User: The target is the ricin B lectin domain-containing protein from Tulosesus angulatus.

Target sequence: MQFTNFTWALLLAAATTLVSAQTSQVNGTAIHFNGDRTMVVSLNTNPHTGSGNGVAVQLRAAIPDGQQGEGAQRWIINRGPTKVKLGVSTGIEYCLDAGATPTNGTQMKLWQCYDNLPAQAWYYTGDNRIALENQGFCLDLPNGNVAAGQTLQIWACATGNTNQIWTL

Starting minibinder sequence: MSKLEEAFEVLEELIEAFKRVSRKLKRKVESGEPVSDEDIDEFVDAGGDVGHQASIVKWLAKKAQ

Co-folded model of the target and the binder:
């Protein structure tokens, strides 16, 4: 028996483990405007601009789970004392931030998370308001304007103000 | 790196961004080029970002005491 042309199988086991889902893990939940649950607390999604210090936090149309861009709209939030943390797991953690001198009409922005920072210390109330803890301001939809791209604000908390009601 | 050290690094980055925006506005004024509301907002916002990060550094520095 003659094997004159036994070629070694190429040991290029380039076992590319094609784990196609190498994207950032997206944790958290959508935060819906209770007056129109198709609208959520979001970063810009038209076009997607990503996270960063000073990035505006807006009202936008909800992106379903598993669709591109959902990570702009997923937040880690708890009842009672809480941060409102962007759920994207890309290294830098970003939080809803009310700035150093919050007042009526202060526009909402994203900022790097810091522990116990008053500007990032919220309270999710039993009646579904997201209050800046011990400061009397609530996350608020300006003028009730249910429009994509409306930057959110804080405003004096008012019982029964439906512009301040946010549900998960 | 400590949270305080990170906060100072971010502050330095924001200061550099504010310098760039400040020089941009200064050039427009000096050249007589029109200054838009957007130009002013960009400048004020960049200064505000420095102020915000400075308050964070203050907070962290006091916690380190």
């Amino acid at each position: 028996m003659q094997f004159t042309n036994f070629t070694w199988a190429l040991l290029l086991a380039a076992a590319t483990t094609l784990v196609s889902a190498q994207t950032s893990q997206v944790n958290g939940t959508a935060i819906h405007f209770n007056g129109d649950r198709t609208m959520v607390v979001s970063l810009n999604t038209n076009p997607h601009t990503g996270s960063g210090n000073g990035v505006a936090v807006q009202l936008r149309a909800a992106i379903p789970d598993g669709q591109q861009g959902e990570g702009a709209q997923r937040w880690i939030i708890n009842r009672g004392p809480t941060k409102v943390k962007l759920g994207v797991s890309t290294g830098i953690e970003y939080c809803l931030d009310a700035g150093a001198t919050p007042t009526n009409g202060t526009q909402m922005k994203l900022w790097q998370c810091y522990d116990n920072l008053p500007a990032q210390a919220w309270y999710y109330t039993g009646d579904n308001r997201i209050a800046l803890e011990n400061q009397g301001f609530c996350l608020d939809l300006p003028n009730g304007n249910v429009a994509a791209g409306q930057t959110l604000q804080i405003w004096a908390c008012a019982t029964g103000n439906t512009n301040q009601i946010w549900t998960l | 790196m400590s949270k305080l050290e990170e906060a100072f690094e971010v502050l330095e980055e924001l200061i550099e961004a504010f310098k760039r925006v400040s020089r941009k506005l200064k050039r427009k004024v000096e050249s007589g080029e029109p200054v838009s509301d957007e130009d002013i907002d960009e400048f004020v916002d960049a200064g505000g970002d420095v102020g915000h990060q400075a308050s964070i550094v203050k907070w962290l520095a006091k916690k380190a005491q």

Advisor: The structures and binding outcomes here are all computer predictions, not measurements.

User: What is the predicted effect of H52F, in the binder's second helix?

Advisor: Negative. His52 hydrogen-bonds to the target's Asp97 and rests against its Gly99, Lys109 and Trp111. With phenylalanine, the binder cannot be placed reliably. The new ring has no polar group to offer Asp97, which may explain the decline. The starting design stays.

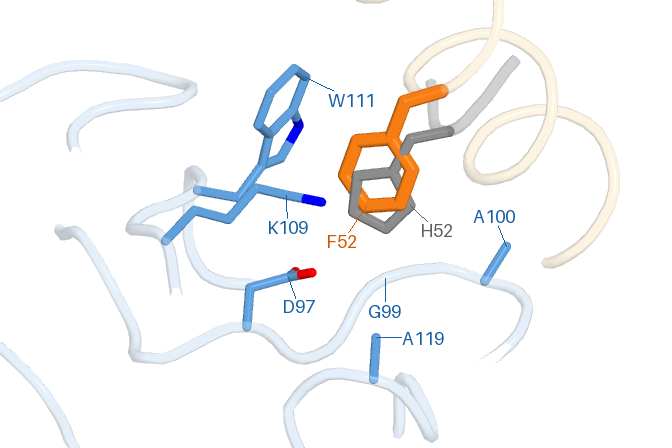
H52F near target Asp97, Lys109 and Trp111, with the old side chain gray, the new one orange and target residues blue. The close-ups each come from a single predicted structure, whose polar contacts are dashed; the discussion ignores those that don't recur across predictions.

User: Does a candidate with K3E and E6R, both in the first helix, improve binding?

Advisor: Yes, a predicted improvement. Lys3 only grazes the target's Tyr114, and Glu6 has no lasting contact. Now Glu3 and Arg6 both lie against Tyr114, hydrogen-bonding to the target backbone at Asp115 and Cys113 respectively. These bonds may outweigh Glu3's closeness to the similarly charged Asp115, though neither swap can be credited alone. Both carry forward.

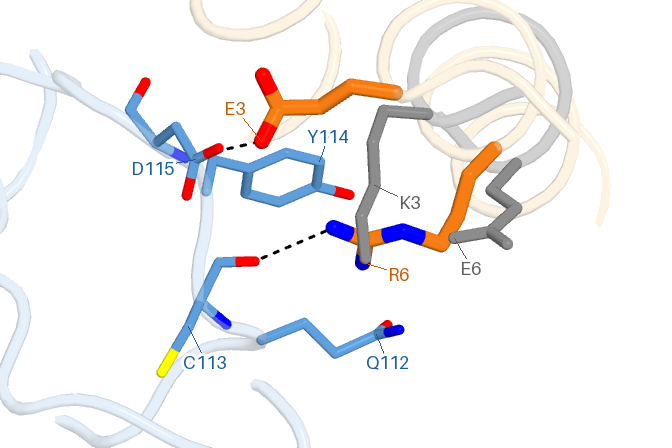
K3E and E6R beside target Cys113, Tyr114 and Asp115.

User: I only have budget for swaps that improve binding. Does A7G qualify?

Advisor: It qualifies; predicted binding rises sharply. Ala7, in the first helix, presses against the target's Tyr114, whereas glycine hardly reaches it. Removing the methyl group may give that ring room to settle, although the contacts alone don't explain so large a gain. Gly7 joins the best design so far.

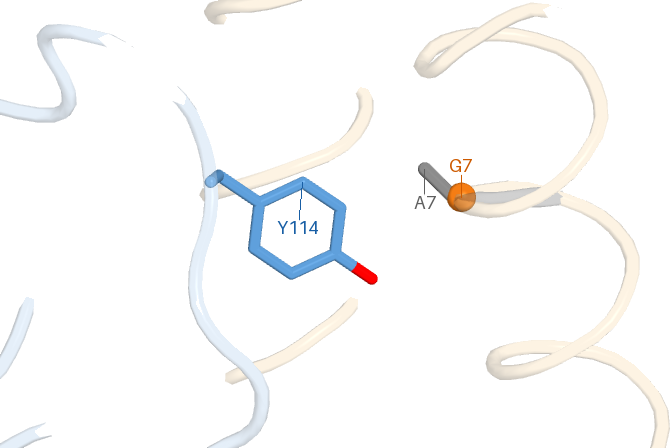
A7G next to target Tyr114.

User: If D49E and Q53A were made in the second helix, would binding suffer?

Advisor: Yes, predicted binding would suffer badly. The binder's Asp49 leans on target Trp111, and its Gln53 hydrogen-bonds to Trp111 and Tyr114. This candidate has no dependable bound position. Alanine cannot make those side-chain bonds and glutamate adds length, so either could be responsible. Neither is kept.

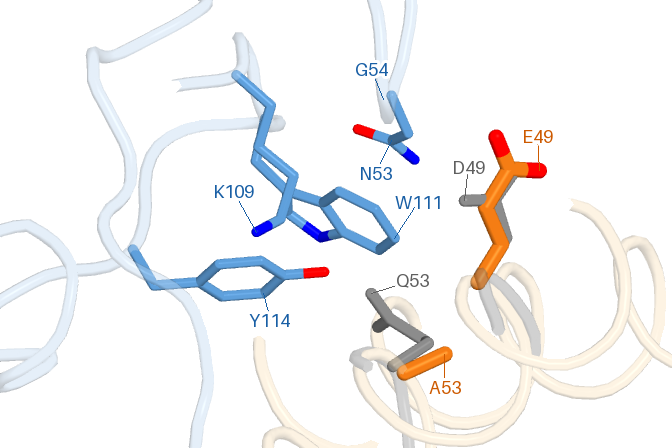
D49E and Q53A near target Lys109, Trp111 and Tyr114.

User: Is it correct that E3D with D49E outperforms the best design so far?

Advisor: Incorrect; it is predicted to underperform by a wide margin. Glu49 touches the target's Trp111 as Asp49 does. The shorter Asp3 still meets target Tyr114, but loses the backbone bond to Asp115 while staying near its negative charge. That looks a poor trade, though D49E may contribute. Both are dropped.

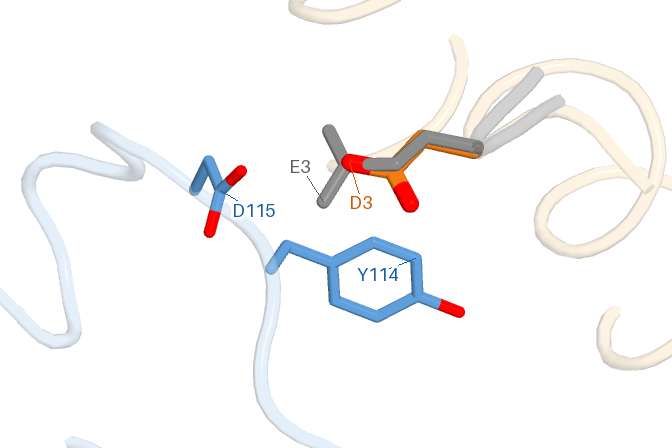
E3D beside target Tyr114 and Asp115.

User: Is the candidate with H52D and I56K worse at binding than the best design so far?

Advisor: Yes, far worse in the prediction, with no trustworthy placement. Aspartate replaces the histidine bonded to the target's Asp97, and would probably repel it. Lysine puts a charge where Ile56, in the second helix, nestles among the target's hydrophobic Trp111, Tyr114 and Leu117. Either could do harm, and both are discarded.

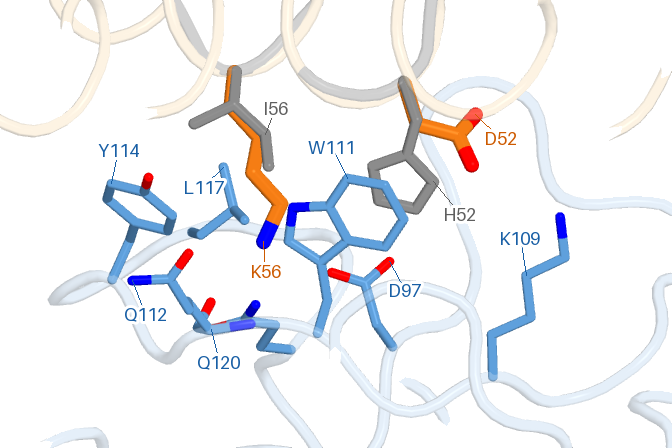
H52D and I56K laid onto the earlier design's pose, near target Asp97, Trp111, Tyr114 and Leu117.

User: What effect do R6Q and L60F together have on binding?

Advisor: Strongly negative, as modelled. Gln6 stays against the target's Tyr114 but lacks arginine's bond to the Cys113 backbone, and binder Glu3 loses its hold on target Asp115. Phe60, in the second helix, adds target Leu117 to leucine's contact with Tyr114. The extra packing seems not to repay the lost bonds, and neither swap stays.

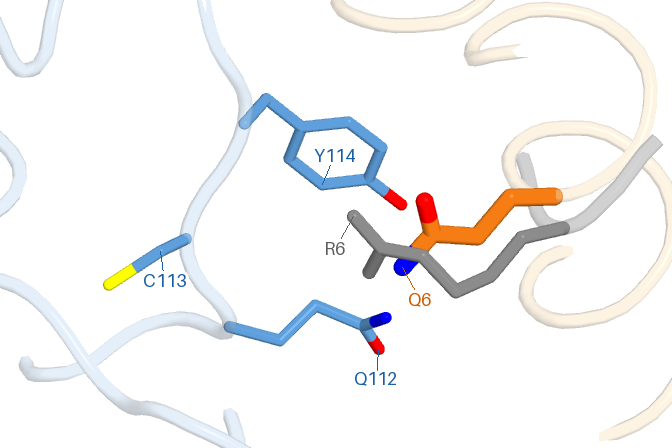
R6Q near target Gln112, Cys113 and Tyr114.

User: Do G7S and V10I, in the first helix, represent an improvement?

Advisor: No, a large predicted regression. Gly7 skims the target's Tyr114, while Val10 lightly brushes its Asn53, Gln112 and Tyr114. With both enlarged, no convincing complex emerges. Crowding is plausible, given the gain from shrinking position 7, but the swaps cannot be separated. Gly7 and Val10 remain.

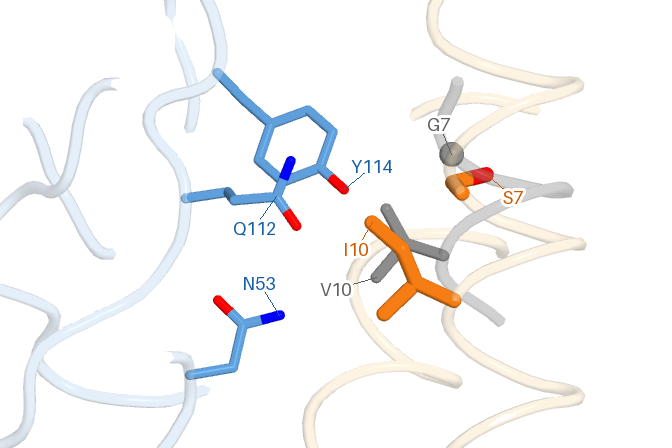
G7S and V10I near target Asn53, Gln112 and Tyr114.

User: On the same budget, does A17V with H52Y qualify?

Advisor: It qualifies; predicted binding goes up. Position 17, in the first helix, makes no consistent target contact with either residue. His52 at this stage bonds to the target's Asp97 and touches Trp111. Tyr52 keeps both and also spreads across Gly99, Ala100 and Lys109. A larger ring that still donates a hydrogen bond plausibly suits this patch, though Val17 could help indirectly. Both carry forward.

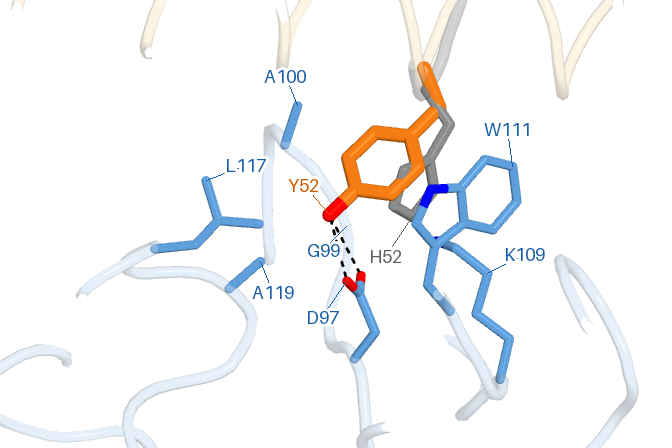
H52Y among target Asp97, Gly99, Ala100, Lys109 and Trp111.

User: Would binding suffer with E3G?

Advisor: Yes, it is expected to suffer greatly. Glu3 lies along the target's Tyr114 and Asp115 and bonds to the latter's backbone; glycine keeps only a faint touch on Tyr114. Removing the charge near Asp115 apparently cannot compensate, and glycine may also loosen the helix. Glu3 stays.

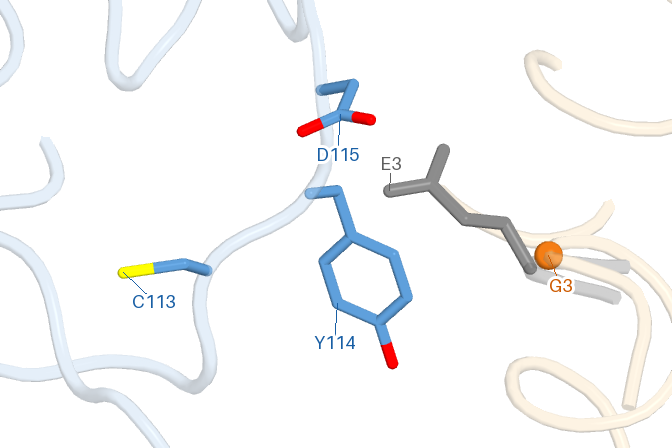
E3G beside target Cys113, Tyr114 and Asp115.

User: Is it fair to say R6E with Y52K outperforms the best design so far?

Advisor: No; it is predicted to fall far short, and its position on the target is uncertain. Glutamate cannot donate a hydrogen bond to the target's Cys113 backbone as Arg6 does. Lysine might pair with target Asp97, but lacks Tyr52's broad ring and would sit near the positive Lys109. Neither swap is adopted.

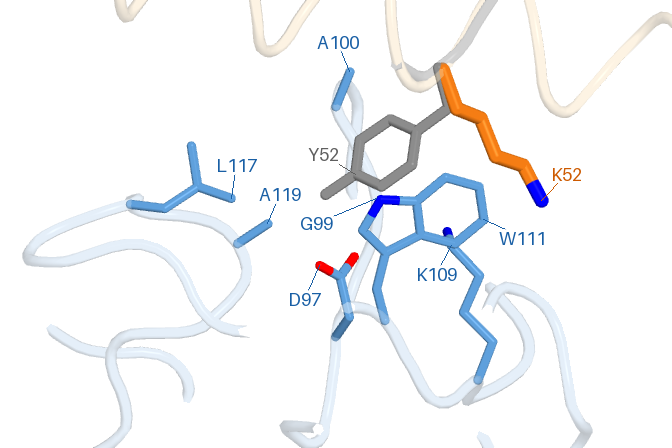
Y52K laid onto the earlier design's pose, near target Asp97, Lys109 and Trp111.

User: Is W59F, in the second helix, worse than the best design so far?

Advisor: No, they are predicted to be comparable. Phenylalanine covers the same target loop residues as tryptophan: Asn116, Leu117 and Pro118. The smaller aromatic ring seems sufficient for this surface. With nothing gained, Trp59 stays.

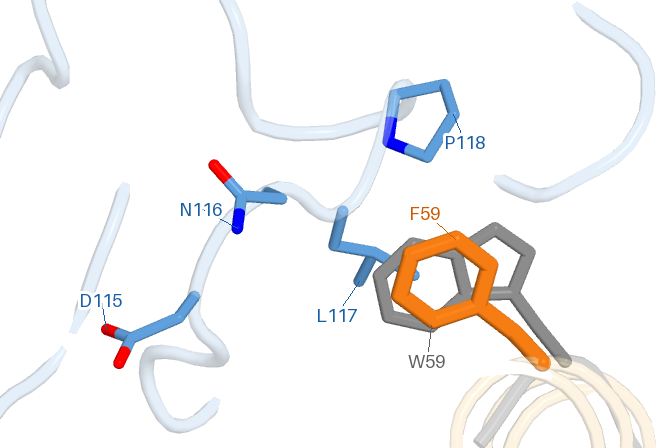
W59F against target Asn116, Leu117 and Pro118.

User: What does E3L do to binding?

Advisor: Its predicted effect is strongly negative. Leu3 retains none of glutamate's steady contacts with the target's Tyr114 and Asp115, and binder Arg6 also lets go of target Cys113 and Tyr114. Leucine favors helices but has no polar tip, so Glu3's hydrogen bond may help anchor this whole end. The swap is dropped.

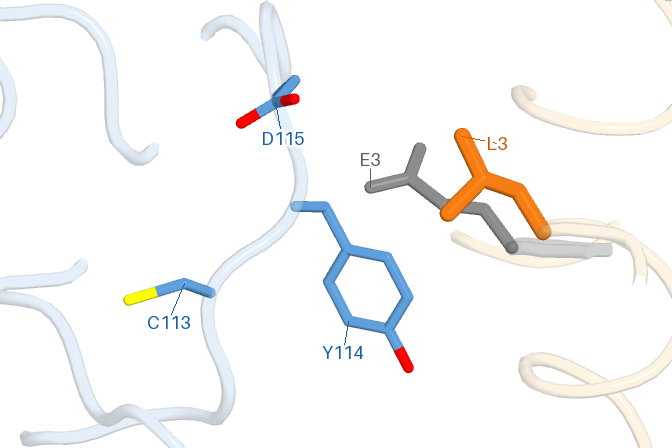
E3L near target Cys113, Tyr114 and Asp115.

User: Is E3R with Y52K an improvement?

Advisor: No, a steep predicted regression, and the binder sits differently. Position 3 leaves the target's Tyr114 and Asp115 for its Asn53 and Gly54. Lys52 gives up tyrosine's patch around target Asp97 and only grazes Gln112 and Tyr114. Replacing both anchors probably unseats the binder, so neither swap is kept.

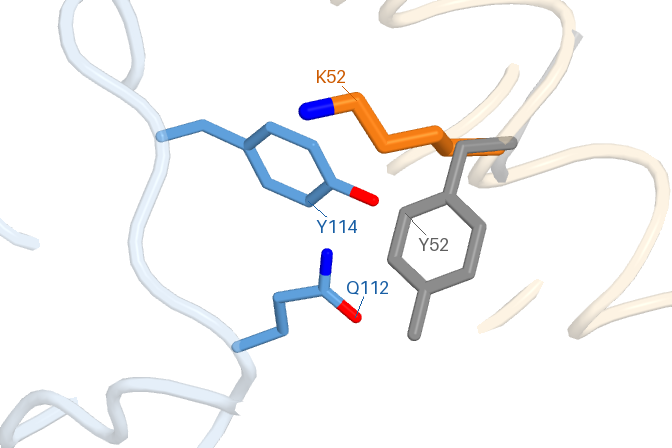
Y52K near target Gln112 and Tyr114, with the old binder laid onto the new pose.

User: Does R6E with W59Y earn a place in my budget?

Advisor: It doesn't; predicted binding drops steeply. Glu6 bonds to the target's Gln112, abandoning arginine's contacts with Cys113 and Tyr114. Tyr59 keeps tryptophan's loop contacts and adds a bond to the target's Asn116 backbone. That makes losing Arg6 the likelier cause, though it isn't isolated. Both are set aside.

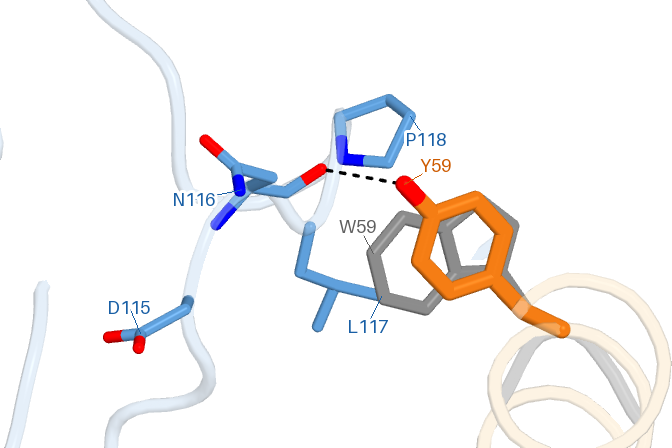
W59Y against target Asn116, Leu117 and Pro118.

User: If E3D and L60F were combined, would binding suffer?

Advisor: Yes, the prediction is weaker binding. Asp3 again misses glutamate's bond to the target's Asp115 backbone while remaining near its charge. Phe60 again touches target Leu117 as well as Tyr114. Aspartate may simply be too short, though the blame could be shared. Glu3 and Leu60 remain.

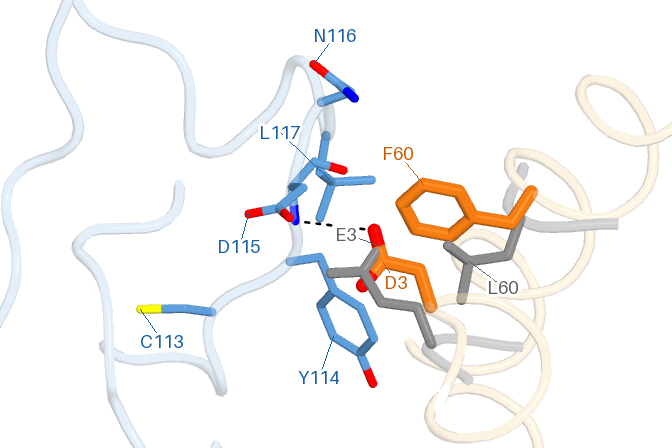
E3D and L60F near target Tyr114, Asp115 and Leu117.

User: Would it be correct to say L14I with Y52F beats the best design so far?

Advisor: Incorrect; predicted binding is much weaker. Ile14, in the first helix, meets the target's Trp111 as leucine does. Phe52 covers the same patch as tyrosine but loses the hydrogen bond to target Asp97. Together with H52F, this suggests the bond matters, although isoleucine's different branching could also cost something. Neither is retained.

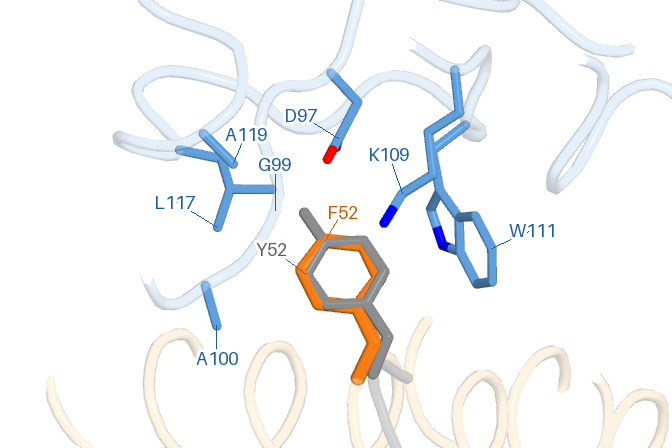
Y52F among target Asp97, Gly99, Ala100, Lys109 and Trp111.

User: Does Q53M bind worse than the best design so far?

Advisor: Yes, worse as modelled. The binder's Gln53 hydrogen-bonds to target Trp111 and Tyr114, while methionine merely rests on Trp111. Binder Glu3 also loses its Tyr114 contact and its bond to the Asp115 backbone. Both aromatic target residues carry polar groups, which an amide seems to serve better than a nonpolar chain. Gln53 stays.

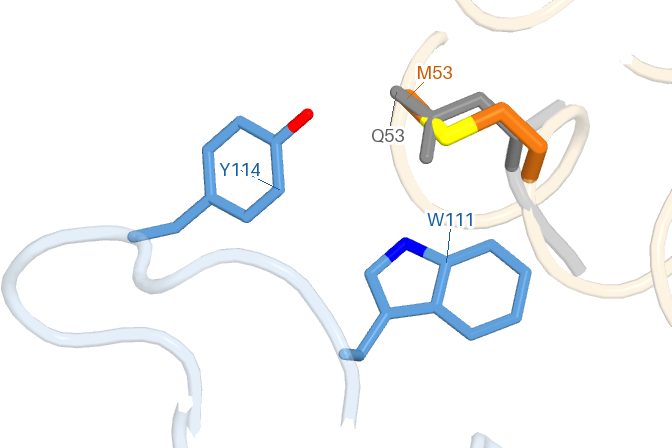
Q53M beside target Trp111 and Tyr114.

User: What is the effect of E3R together with G7A?

Advisor: Strongly negative, by prediction. Arg3 forms a salt bridge with the target's Asp115 but loses glutamate's backbone bond and Tyr114 contact, and binder Arg6 releases target Cys113 and Tyr114. Ala7 only skims Tyr114, like glycine, yet it reverses an earlier large gain. Either swap could be responsible, and the salt bridge doesn't rescue the pair. Both are dropped.

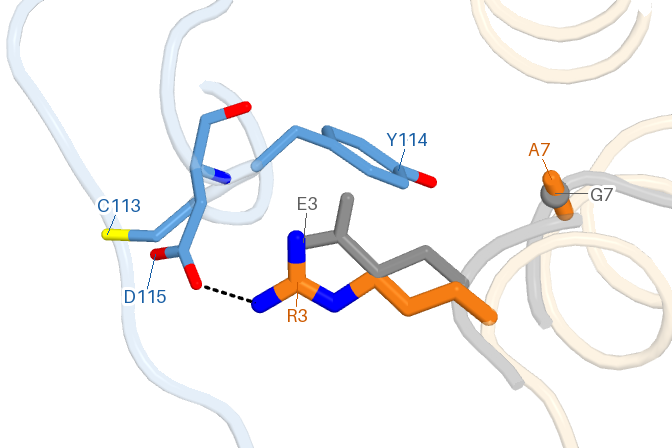
E3R and G7A near target Cys113, Tyr114 and Asp115.

User: Which design comes out best overall?

Advisor: The one carrying K3E, E6R, A7G, A17V and H52Y. It is predicted to bind far better than the start, with a confidently modelled interface.

Final sequence: MSELERGFEVLEELIEVFKRVSRKLKRKVESGEPVSDEDIDEFVDAGGDVGYQASIVKWLAKKAQ

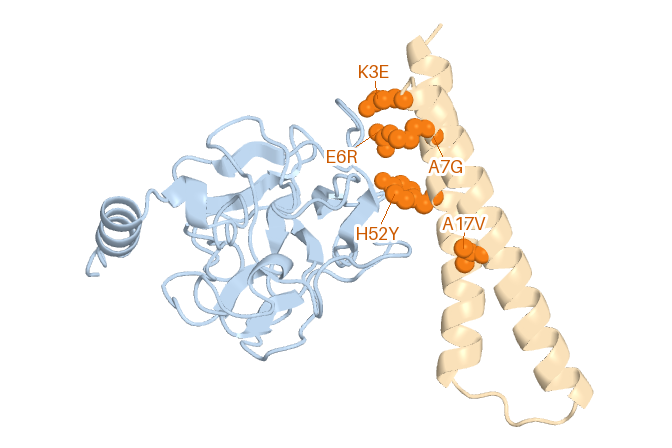
The final complex, with the target pale blue, the binder pale orange and side chains that differ from the start as orange spheres.

User: What does this target want from a binder?

Advisor: The predictions favor a hydrophobic center bordered by well-placed hydrogen bonds. The binder's Leu14, Asp49, Ile56 and Leu60 fit around the target's Trp111 and Tyr114, and its Gln53 amide bonds to both. Position 52 does best with a ring that can also bond to target Asp97, as tyrosine does. At 59, tryptophan and phenylalanine serve about equally against the target loop from Asn116 to Pro118.

At the edge, the predictions favor long polar side chains that reach the target backbone: Glu3 to Asp115 and Arg6 to Cys113. Binder Lys63 also bonds to the Asp115 backbone, though its importance is untested. Position 7 is best left as glycine, probably to make room for target Tyr114.

They disfavor replacing Glu3, even though it sits near a like charge, and trading the hydrogen bonds at 52 or 53 for nonpolar contact. Charged residues at 52 or 56, replacements for Arg6 and extra bulk at 10, 49 or 60 also look unpromising, although that evidence comes only from paired swaps.